Researcher: How does a binder grip a surface where hydrocarbon side chains and proline rings lie among polar and charged groups? It has to bury the greasy parts without stranding polar groups away from water. That is the problem at this largely helical site on a DUF4440 domain-containing protein from Gammaproteobacteria.

The target is: MEALKAKLIDLEECLFEPKVRGSIAELDKLLGDDFIEITAAGSQFDKQAALARLPFESPPLIQAQDYQLRMLAVDCAQLLYRATMVKAGETEASVSLRCSIWQLRNQQWQMVYHQGTYC

The starting binder, a nanobody, is: QWQLVESGGGLVQAGGSLRLSCTASGFTSPVNIWGWYRQTAGNEREWVAFISDDGIILYADSVKGRFTISRDNAKNTVYLQMNSLKPEDTAVYYCAARASGRVDGSWGQGTPVTVSS

Structure prediction before any mutation:
Amino acid sequence: MEALKAKLIDLEECLFEPKVRGSIAELDKLLGDDFIEITAAGSQFDKQAALARLPFESPPLIQAQDYQLRMLAVDCAQLLYRATMVKAGETEASVSLRCSIWQLRNQQWQMVYHQGTYC
Amino acid sequence: QWQLVESGGGLVQAGGSLRLSCTASGFTSPVNIWGWYRQTAGNEREWVAFISDDGIILYADSVKGRFTISRDNAKNTVYLQMNSLKPEDTAVYYCAARASGRVDGSWGQGTPVTVSS
Repeated sequence: MEALKAKLIDLEECLFEPKVRGSIAELDKLLGDDFIEITAAGSQFDKQAALARLPFESPPLIQAQDYQLRMLAVDCAQLLYRATMVKAGETEASVSLRCSIWQLRNQQWQMVYHQGTYC
Repeated sequence: QWQLVESGGGLVQAGGSLRLSCTASGFTSPVNIWGWYRQTAGNEREWVAFISDDGIILYADSVKGRFTISRDNAKNTVYLQMNSLKPEDTAVYYCAARASGRVDGSWGQGTPVTVSS
């Protein structure tokens, strides 16, 4: 069944939206309190750092494709995809492979991990 | 046209205090999120403190207990009280503001702070 895959893709792509990135309430809903990200550039940050940074960053253009869903447990899903990203003010695209881990907590799917790796 | 104007920077001895201010003007919507960032030469800007209109306040670990962010909505102003300053706090400090309906933040020009040992 592809219904869960479609749902998790929608949640993943909500985090690309400038409106969501500027809403503390929406970010708090989508990110688990134990969230960790390792960026494609090799930096690491947690939920608190994400809440402090995302509202002020100029959003890049992101196109995500080739989504794969892997269920790691009944309430834990891994989403894999390819991202093509153009930073604000640039014309050169970068490509990365992305991994997100989503967990179902209190009837809400929350991201607990994100990692990018440049291709 | 919007404008963010920082003030209050300067030279201070270690252990001293400074109070930074940043006043917003020309925004067509209320500012609902304020931040302070700082930058040293050769490094990326680092967040320092954050305050939202729904009451969330966050501090970087390096400044917790020493710095306090506050706002005055009537004056459209955010403050950073910096106490127990250390030489490592030397940087250019930037005010950031995000108004309702914007897609990103607006930034001030920066105010230098130098903490001498």

Modeller: Every structure here is a computed model, and every outcome is a prediction drawn from such models, not a measurement. Numbering runs sequentially along each chain and follows no antibody scheme. Residues belong to the nanobody unless I assign them to the target.

Researcher: What do I33A in CDR1 and G105P in CDR3 do together?

Modeller: They are predicted to destabilize the complex, so the starting design remains the running best. Ile33 rests against target Pro55 and Phe56, and Gly105 makes a backbone-to-backbone hydrogen bond with that phenylalanine. Alanine offers less surface and proline has no amide hydrogen, but the candidate has no reliable pose to show whether either matters.

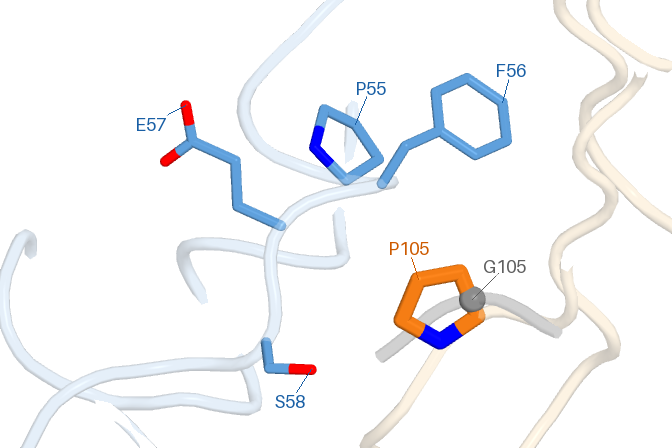
G105P beside target Pro55, Phe56, Glu57 and Ser58, with the old residue in gray, the new in orange and the target in blue. The close-ups each come from a single predicted structure, whose polar contacts are dashed; the text follows the consensus of the predictions, so the two can differ.

Researcher: What about D54V in CDR2?

Modeller: The modelled interface improves, and Val54 is kept. Asp54 only grazes target Ile24, and valine makes no lasting contact, although framework Trp47 gains one with target Arg53. Removing a charge near a hydrophobic residue may help, but direct contacts do not explain the gain.

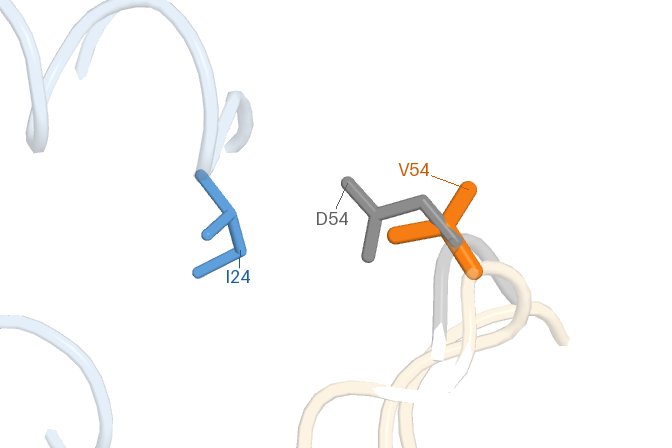
D54V near target Ile24.

Researcher: And V54D with G105A?

Modeller: The modelled interface deteriorates sharply, and both are dropped. This candidate restores the aspartate and adds a methyl group where Gly105 bonds to target Phe56. It cannot be placed with confidence, so the two effects remain entangled.

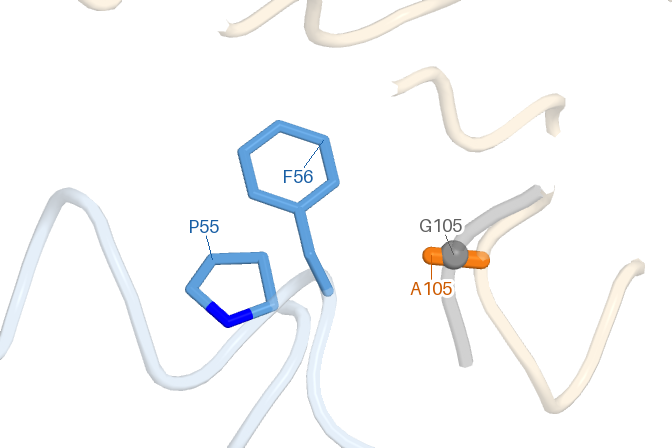
G105A, laid onto the earlier design's pose, with target Pro55 and Phe56.

Researcher: How does L58G in CDR2 fare with V103I in CDR3?

Modeller: The pair is predicted to stabilize the complex and is carried forward. Leu58 lies against target Gln48 and Leu51, whereas glycine just brushes the glutamine. Ile103 keeps valine's contact with target Pro18. Nearby, Ile33 and Ser52 gain target Ile24, Phe50 exchanges target Ile24 and Phe56 for Leu51, and Trp47 loses target Arg53. Removing the leucine may let this face settle differently, though neither mutation can be credited alone.

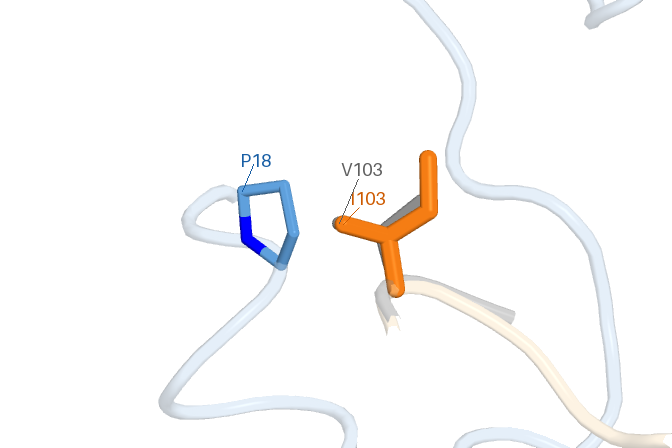
V103I beside target Pro18.

Researcher: What do I33A and G105P do on this background?

Modeller: Here the modelled interface improves, and both join the running best. Ala33 keeps target Ile24 and Phe56 while giving up Pro55. Pro105 trades glycine's hydrogen bond for packing against target Phe56 and Glu57. Arg98 loses its contact with target Phe56, but framework Trp107 now packs there and hydrogen-bonds to that residue's backbone, and Phe50 regains target Ile24. The same pair is unfavorable in the starting design, so its value appears to depend on the intervening mutations.

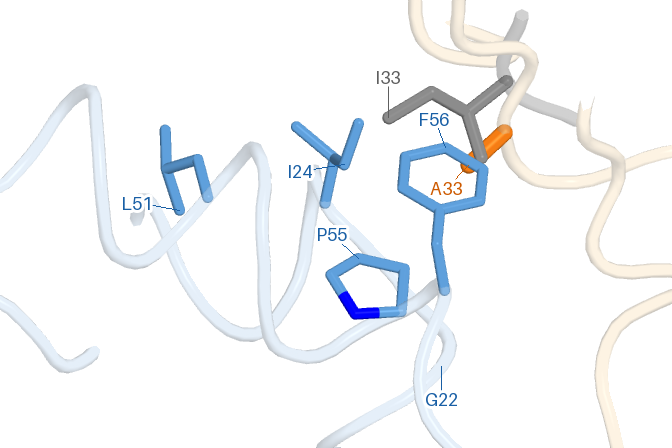
I33A among target Gly22, Ile24, Leu51, Pro55 and Phe56.

Researcher: What about A99G and P105A, both in CDR3?

Modeller: The modelled interface is essentially unchanged, and the running best stands. Position 99 has no stable target contact either way. Ala105 holds on to target Phe56 but not Glu57, which suggests that the proline ring is dispensable in this setting.

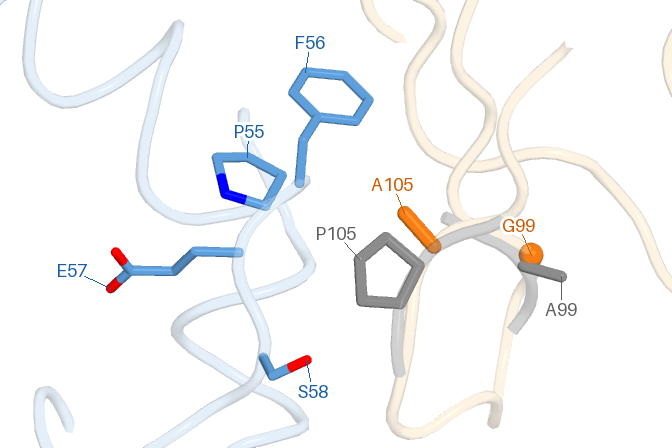
P105A and A99G with target Pro55, Phe56, Glu57 and Ser58.

Researcher: And G35S, I56V and D104E, one in each CDR?

Modeller: They are predicted to destabilize the complex severely and are discarded. Ser35 presses on target Phe56, which glycine scarcely reaches. Val56 retains target Ile24 but loses Asp28, and Glu104 preserves the hydrogen bond to target Ser58 while adding packing. Trp107 loses both its interactions with target Phe56. That loss may outweigh new contacts from Val54 to target Ala25 and from Tyr59 to target Gln48.

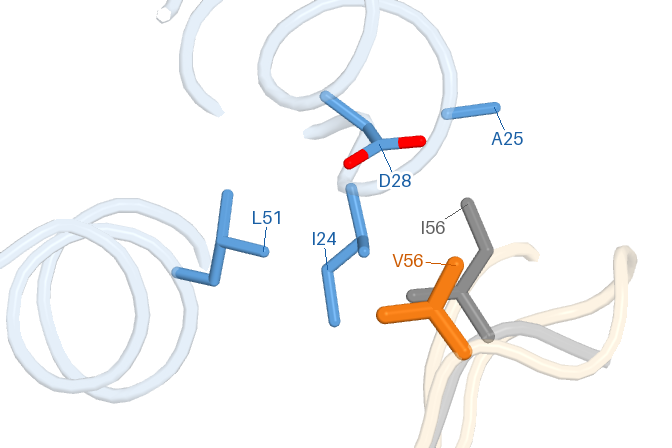
I56V with target Ile24, Ala25, Asp28 and Leu51.

Researcher: What comes of A33M, G58Y and A96V?

Modeller: The modelled interface deteriorates greatly, and none is kept. In the running best, Ala33 and CDR3's Ala96 both touch target Phe56, while Gly58 skims target Gln48. All three replacements add bulk, so crowding is plausible, but there is no trustworthy pose in which to locate it.

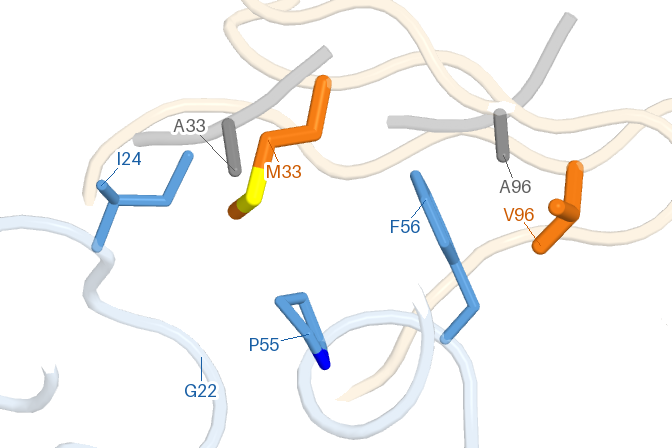
A33M and A96V with target Gly22, Ile24, Pro55 and Phe56.

Researcher: And A96L alone?

Modeller: It is predicted to destabilize the complex strongly, so Ala96 stays. Leucine still contacts target Phe56, but Trp107 no longer packs against that residue. The larger side chain may disturb the fit around the ring, in which case extra hydrophobic surface comes at a neighbor's expense.

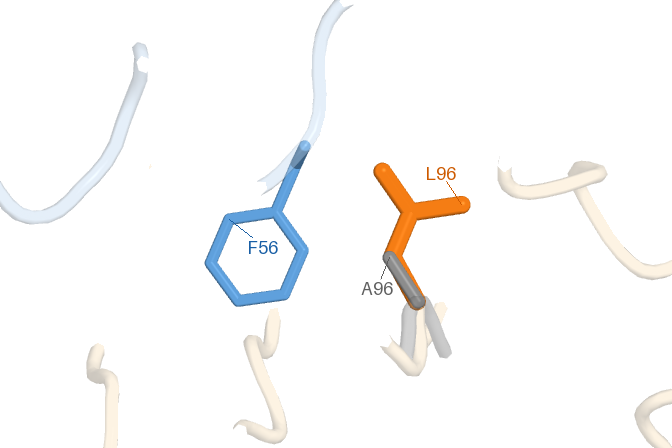
A96L beside target Phe56.

Researcher: How about A97F, I103M and P105N in CDR3?

Modeller: The modelled interface deteriorates markedly, leaving the running best in place. Phe97, like alanine, hardly reaches target Phe56, and Met103 touches target Pro18 and Pro59 as isoleucine does. Asn105 loses target Glu57 but packs against target Phe56 and bonds to its backbone. Meanwhile Trp107 loses its bond and packing there, and Asp104 its bond to target Ser58. Asparagine may be displacing tryptophan, though the mutations cannot be separated.

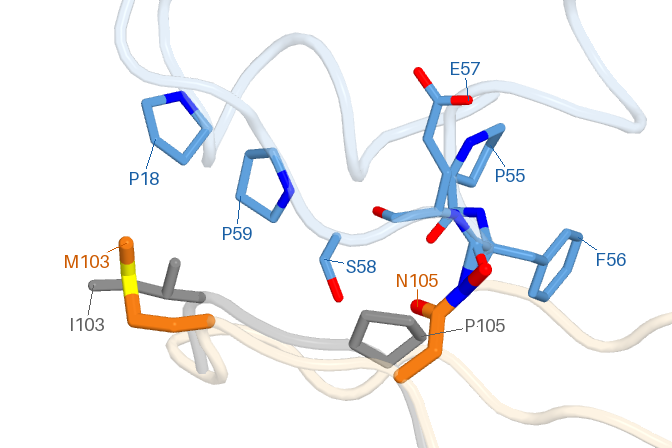
P105N and I103M with target Pro18 and the stretch from Pro55 to Pro59.

Researcher: What happens with W34M, G58R and D104P?

Modeller: This candidate is predicted to destabilize the complex greatly and is set aside. CDR1's Trp34 has only a glancing contact with target Phe56, as Gly58 does with target Gln48. Arginine adds bulk and charge, and proline cannot reproduce Asp104's hydrogen bond to target Ser58. Without a dependable pose, the cause stays open.

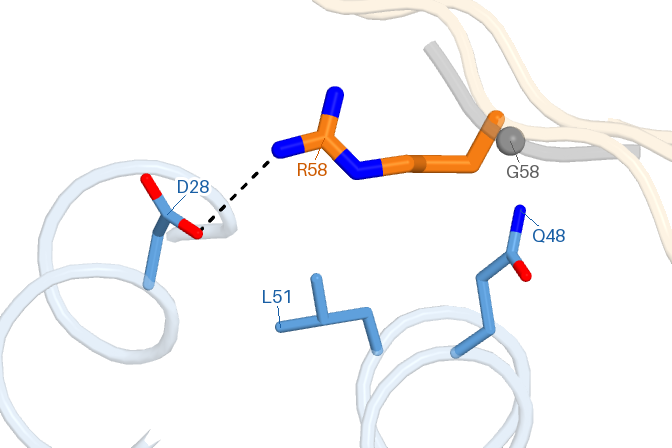
G58R near target Asp28, Gln48 and Leu51.

Researcher: What does G58L do by itself?

Modeller: The modelled interface deteriorates steeply, and Gly58 is retained. Glycine sits lightly by target Gln48, and with leucine no convincing pose emerges. Yet leucine is accommodated here before positions 33, 103 and 105 change. I infer that the newer arrangement leaves no room for it.

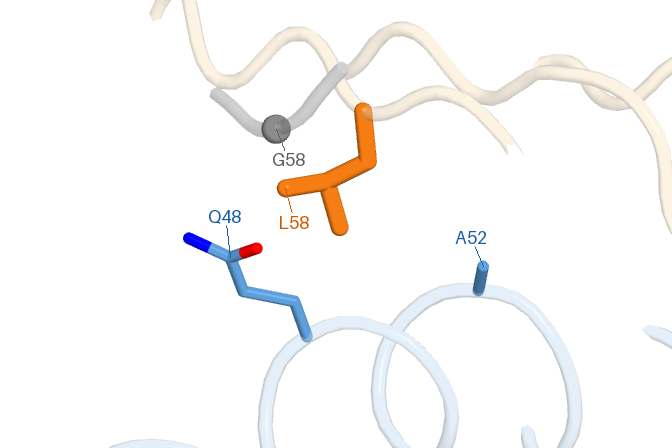
G58L near target Gln48 and Ala52.

Researcher: And A33V with P105A?

Modeller: Predicted stability is about level, so neither is adopted. Val33 adds target Pro55 to alanine's contacts, and Val54 reaches target Ala25. Against that, Ala105 loses target Glu57, Phe50 loses target Gln48, Ile103 loses target Pro59, and Asp104 loses its bond to target Ser58. The gains and losses may cancel.

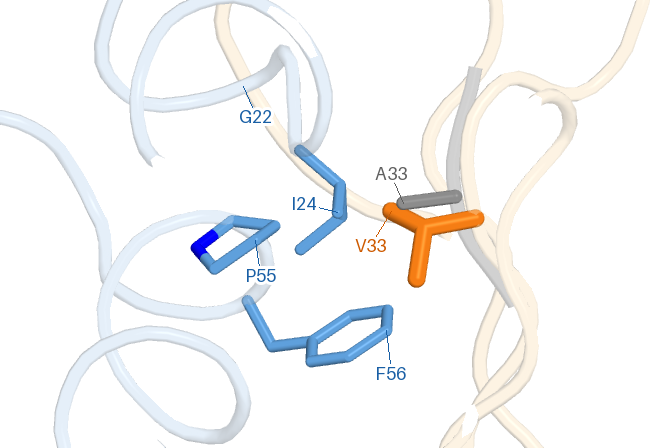
A33V with target Gly22, Ile24, Pro55 and Phe56.

Researcher: What about A33M on its own?

Modeller: Methionine is predicted to destabilize the complex severely, so Ala33 remains. Alanine fits against target Ile24 and Phe56, while this candidate finds no clear placement. Valine and isoleucine both fit in other candidates, so methionine's longer reach may be the difficulty.

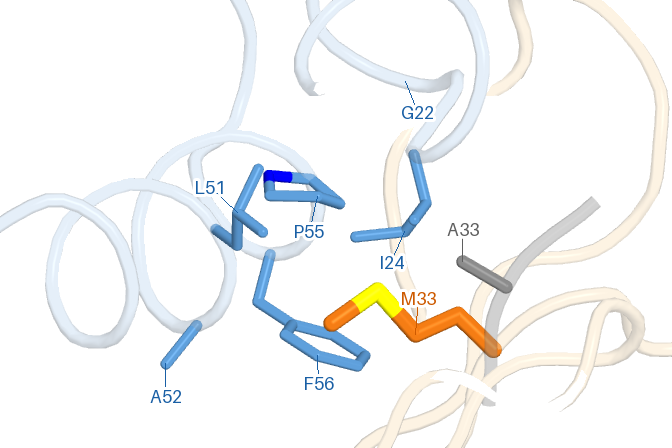
A33M amid target Ile24, Leu51, Ala52, Pro55 and Phe56.

Researcher: How do I56Y and A96F fare?

Modeller: The modelled interface deteriorates heavily, and both are rejected. Ile56 lies against target Ile24 and Asp28, and Ala96 against target Phe56. The new pose is uncertain, but an oversized residue at 96 would agree with the A96L result. The tyrosine's own effect is unknown.

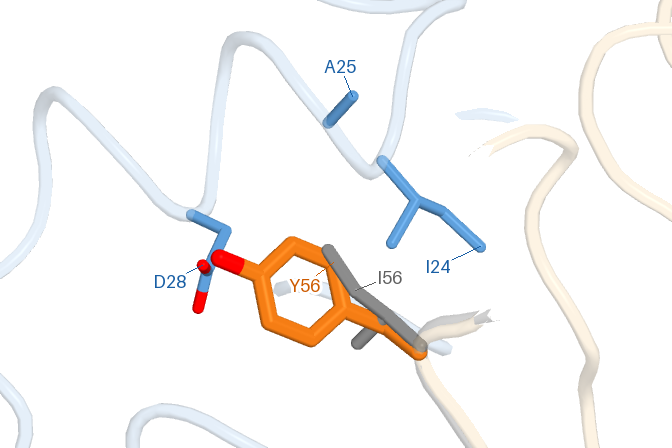
I56Y, laid onto the earlier design's pose, with target Ile24, Ala25 and Asp28.

Researcher: What about S52T in CDR2 with R98G in CDR3?

Modeller: Together they are predicted to destabilize the complex strongly, and neither is kept. Ser52 touches target Ile24. Arg98 hydrogen-bonds to the backbone of target Pro18 and Pro55 and leans on target Gly22. Glycine cannot form that bridge, a likely cost, although the pose is unresolved and threonine may contribute.

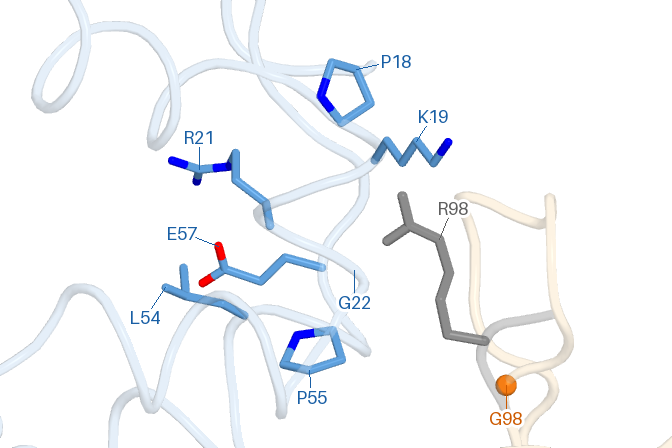
R98G with target Pro18, Arg21, Gly22, Leu54 and Pro55.

Researcher: And R98Y?

Modeller: The modelled interface deteriorates sharply, so Arg98 stays. This single mutation is enough to leave the pose in doubt. Arginine's guanidinium can donate hydrogen bonds to separate backbone carbonyls, a job that tyrosine's hydroxyl probably cannot take over.

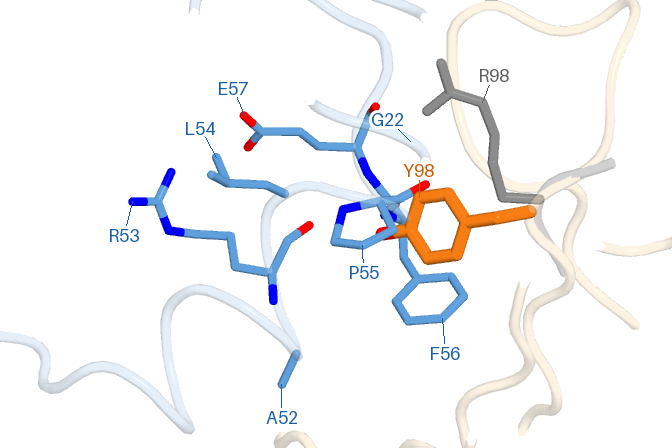
R98Y, laid onto the earlier design's pose, with target Gly22 and Ala52 through Glu57.

Researcher: What does N32L in CDR1 do alongside R98W?

Modeller: The combination is predicted to destabilize the complex greatly and is not carried forward. Asn32 merely skirts target Gly22, and neither replacement can be positioned reliably. Leucine's share is unclear, but the result fits the other mutations at 98: ring surface seems no substitute for arginine's hydrogen bonds.

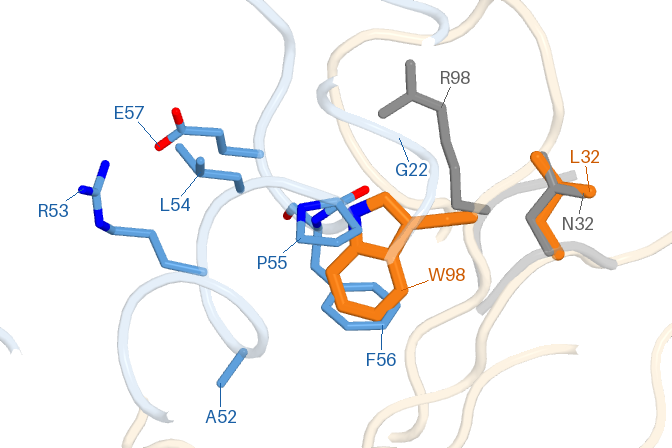
R98W and N32L, laid onto the earlier design's pose, with target Gly22 and Ala52 through Glu57.

Researcher: And A99G, G101L and R102E in CDR3?

Modeller: They are predicted to stabilize the complex, and this candidate becomes the running best. None of these positions holds a steady target contact before or after, so contacts do not explain the gain. A change in loop shape or charge is possible.

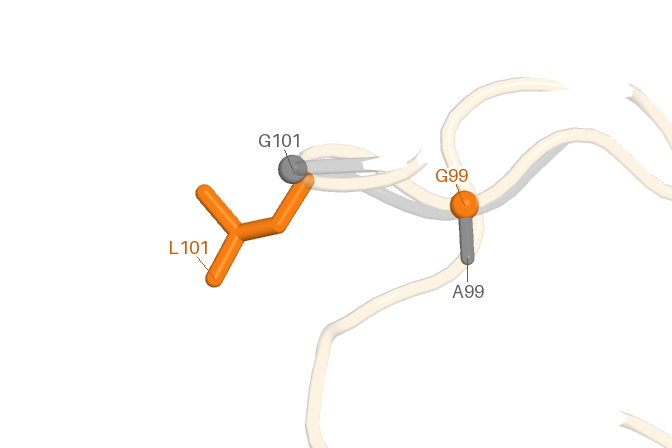
A99G and G101L, with no target residue close enough to be drawn.

Researcher: Which design comes out best overall?

Modeller: That last candidate, which carries I33A, D54V, L58G, A99G, G101L, R102E, V103I and G105P. Its modelled interface is much improved over the start and is predicted with confidence.

Its sequence is: QWQLVESGGGLVQAGGSLRLSCTASGFTSPVNAWGWYRQTAGNEREWVAFISDVGIIGYADSVKGRFTISRDNAKNTVYLQMNSLKPEDTAVYYCAARGSLEIDPSWGQGTPVTVSS

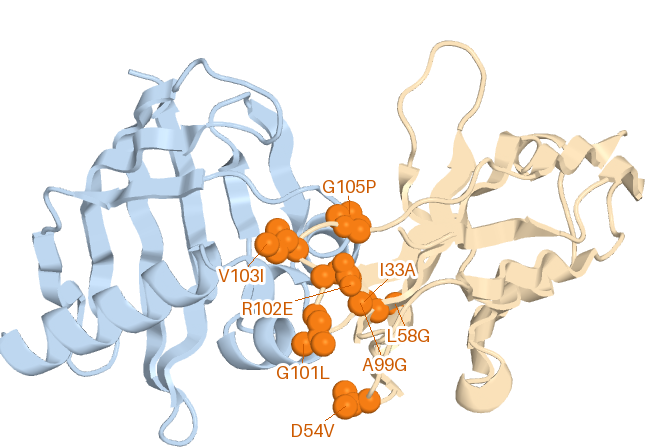
The whole final complex, with the target in pale blue, the binder in pale orange and side chains that differ from the start as orange spheres.

Researcher: So what does this target want from a binder?

Modeller: The predictions favor a close enclosure of target Phe56, built from compact Ala33, Ala96 and Pro105 and aromatic Tyr37 and Trp107. Beside it, Phe50, Ser52 and Ile56 cover target Ile24, Trp47 and Phe50 lie along the target helix bearing Gln48 and Ala52, and aliphatic Ile103 meets target Pro18 and Pro59.

The favored hydrogen bonds go mostly to the target's backbone: from Arg98 to its Pro18 and Pro55, from Tyr37 to its Ala52, and from Trp107 to its Phe56. Asp104 adds one to target Ser58.

In this arrangement, the predictions favor keeping arginine at 98, glycine at 58 and alanine at 96, with some latitude for valine at 33 and alanine at 105. They disfavor methionine at 33, added bulk at 58 or 96, and changes that draw Trp107 off the target. These preferences depend on context, since the same mutations can be predicted to weaken one design and strengthen a close relative.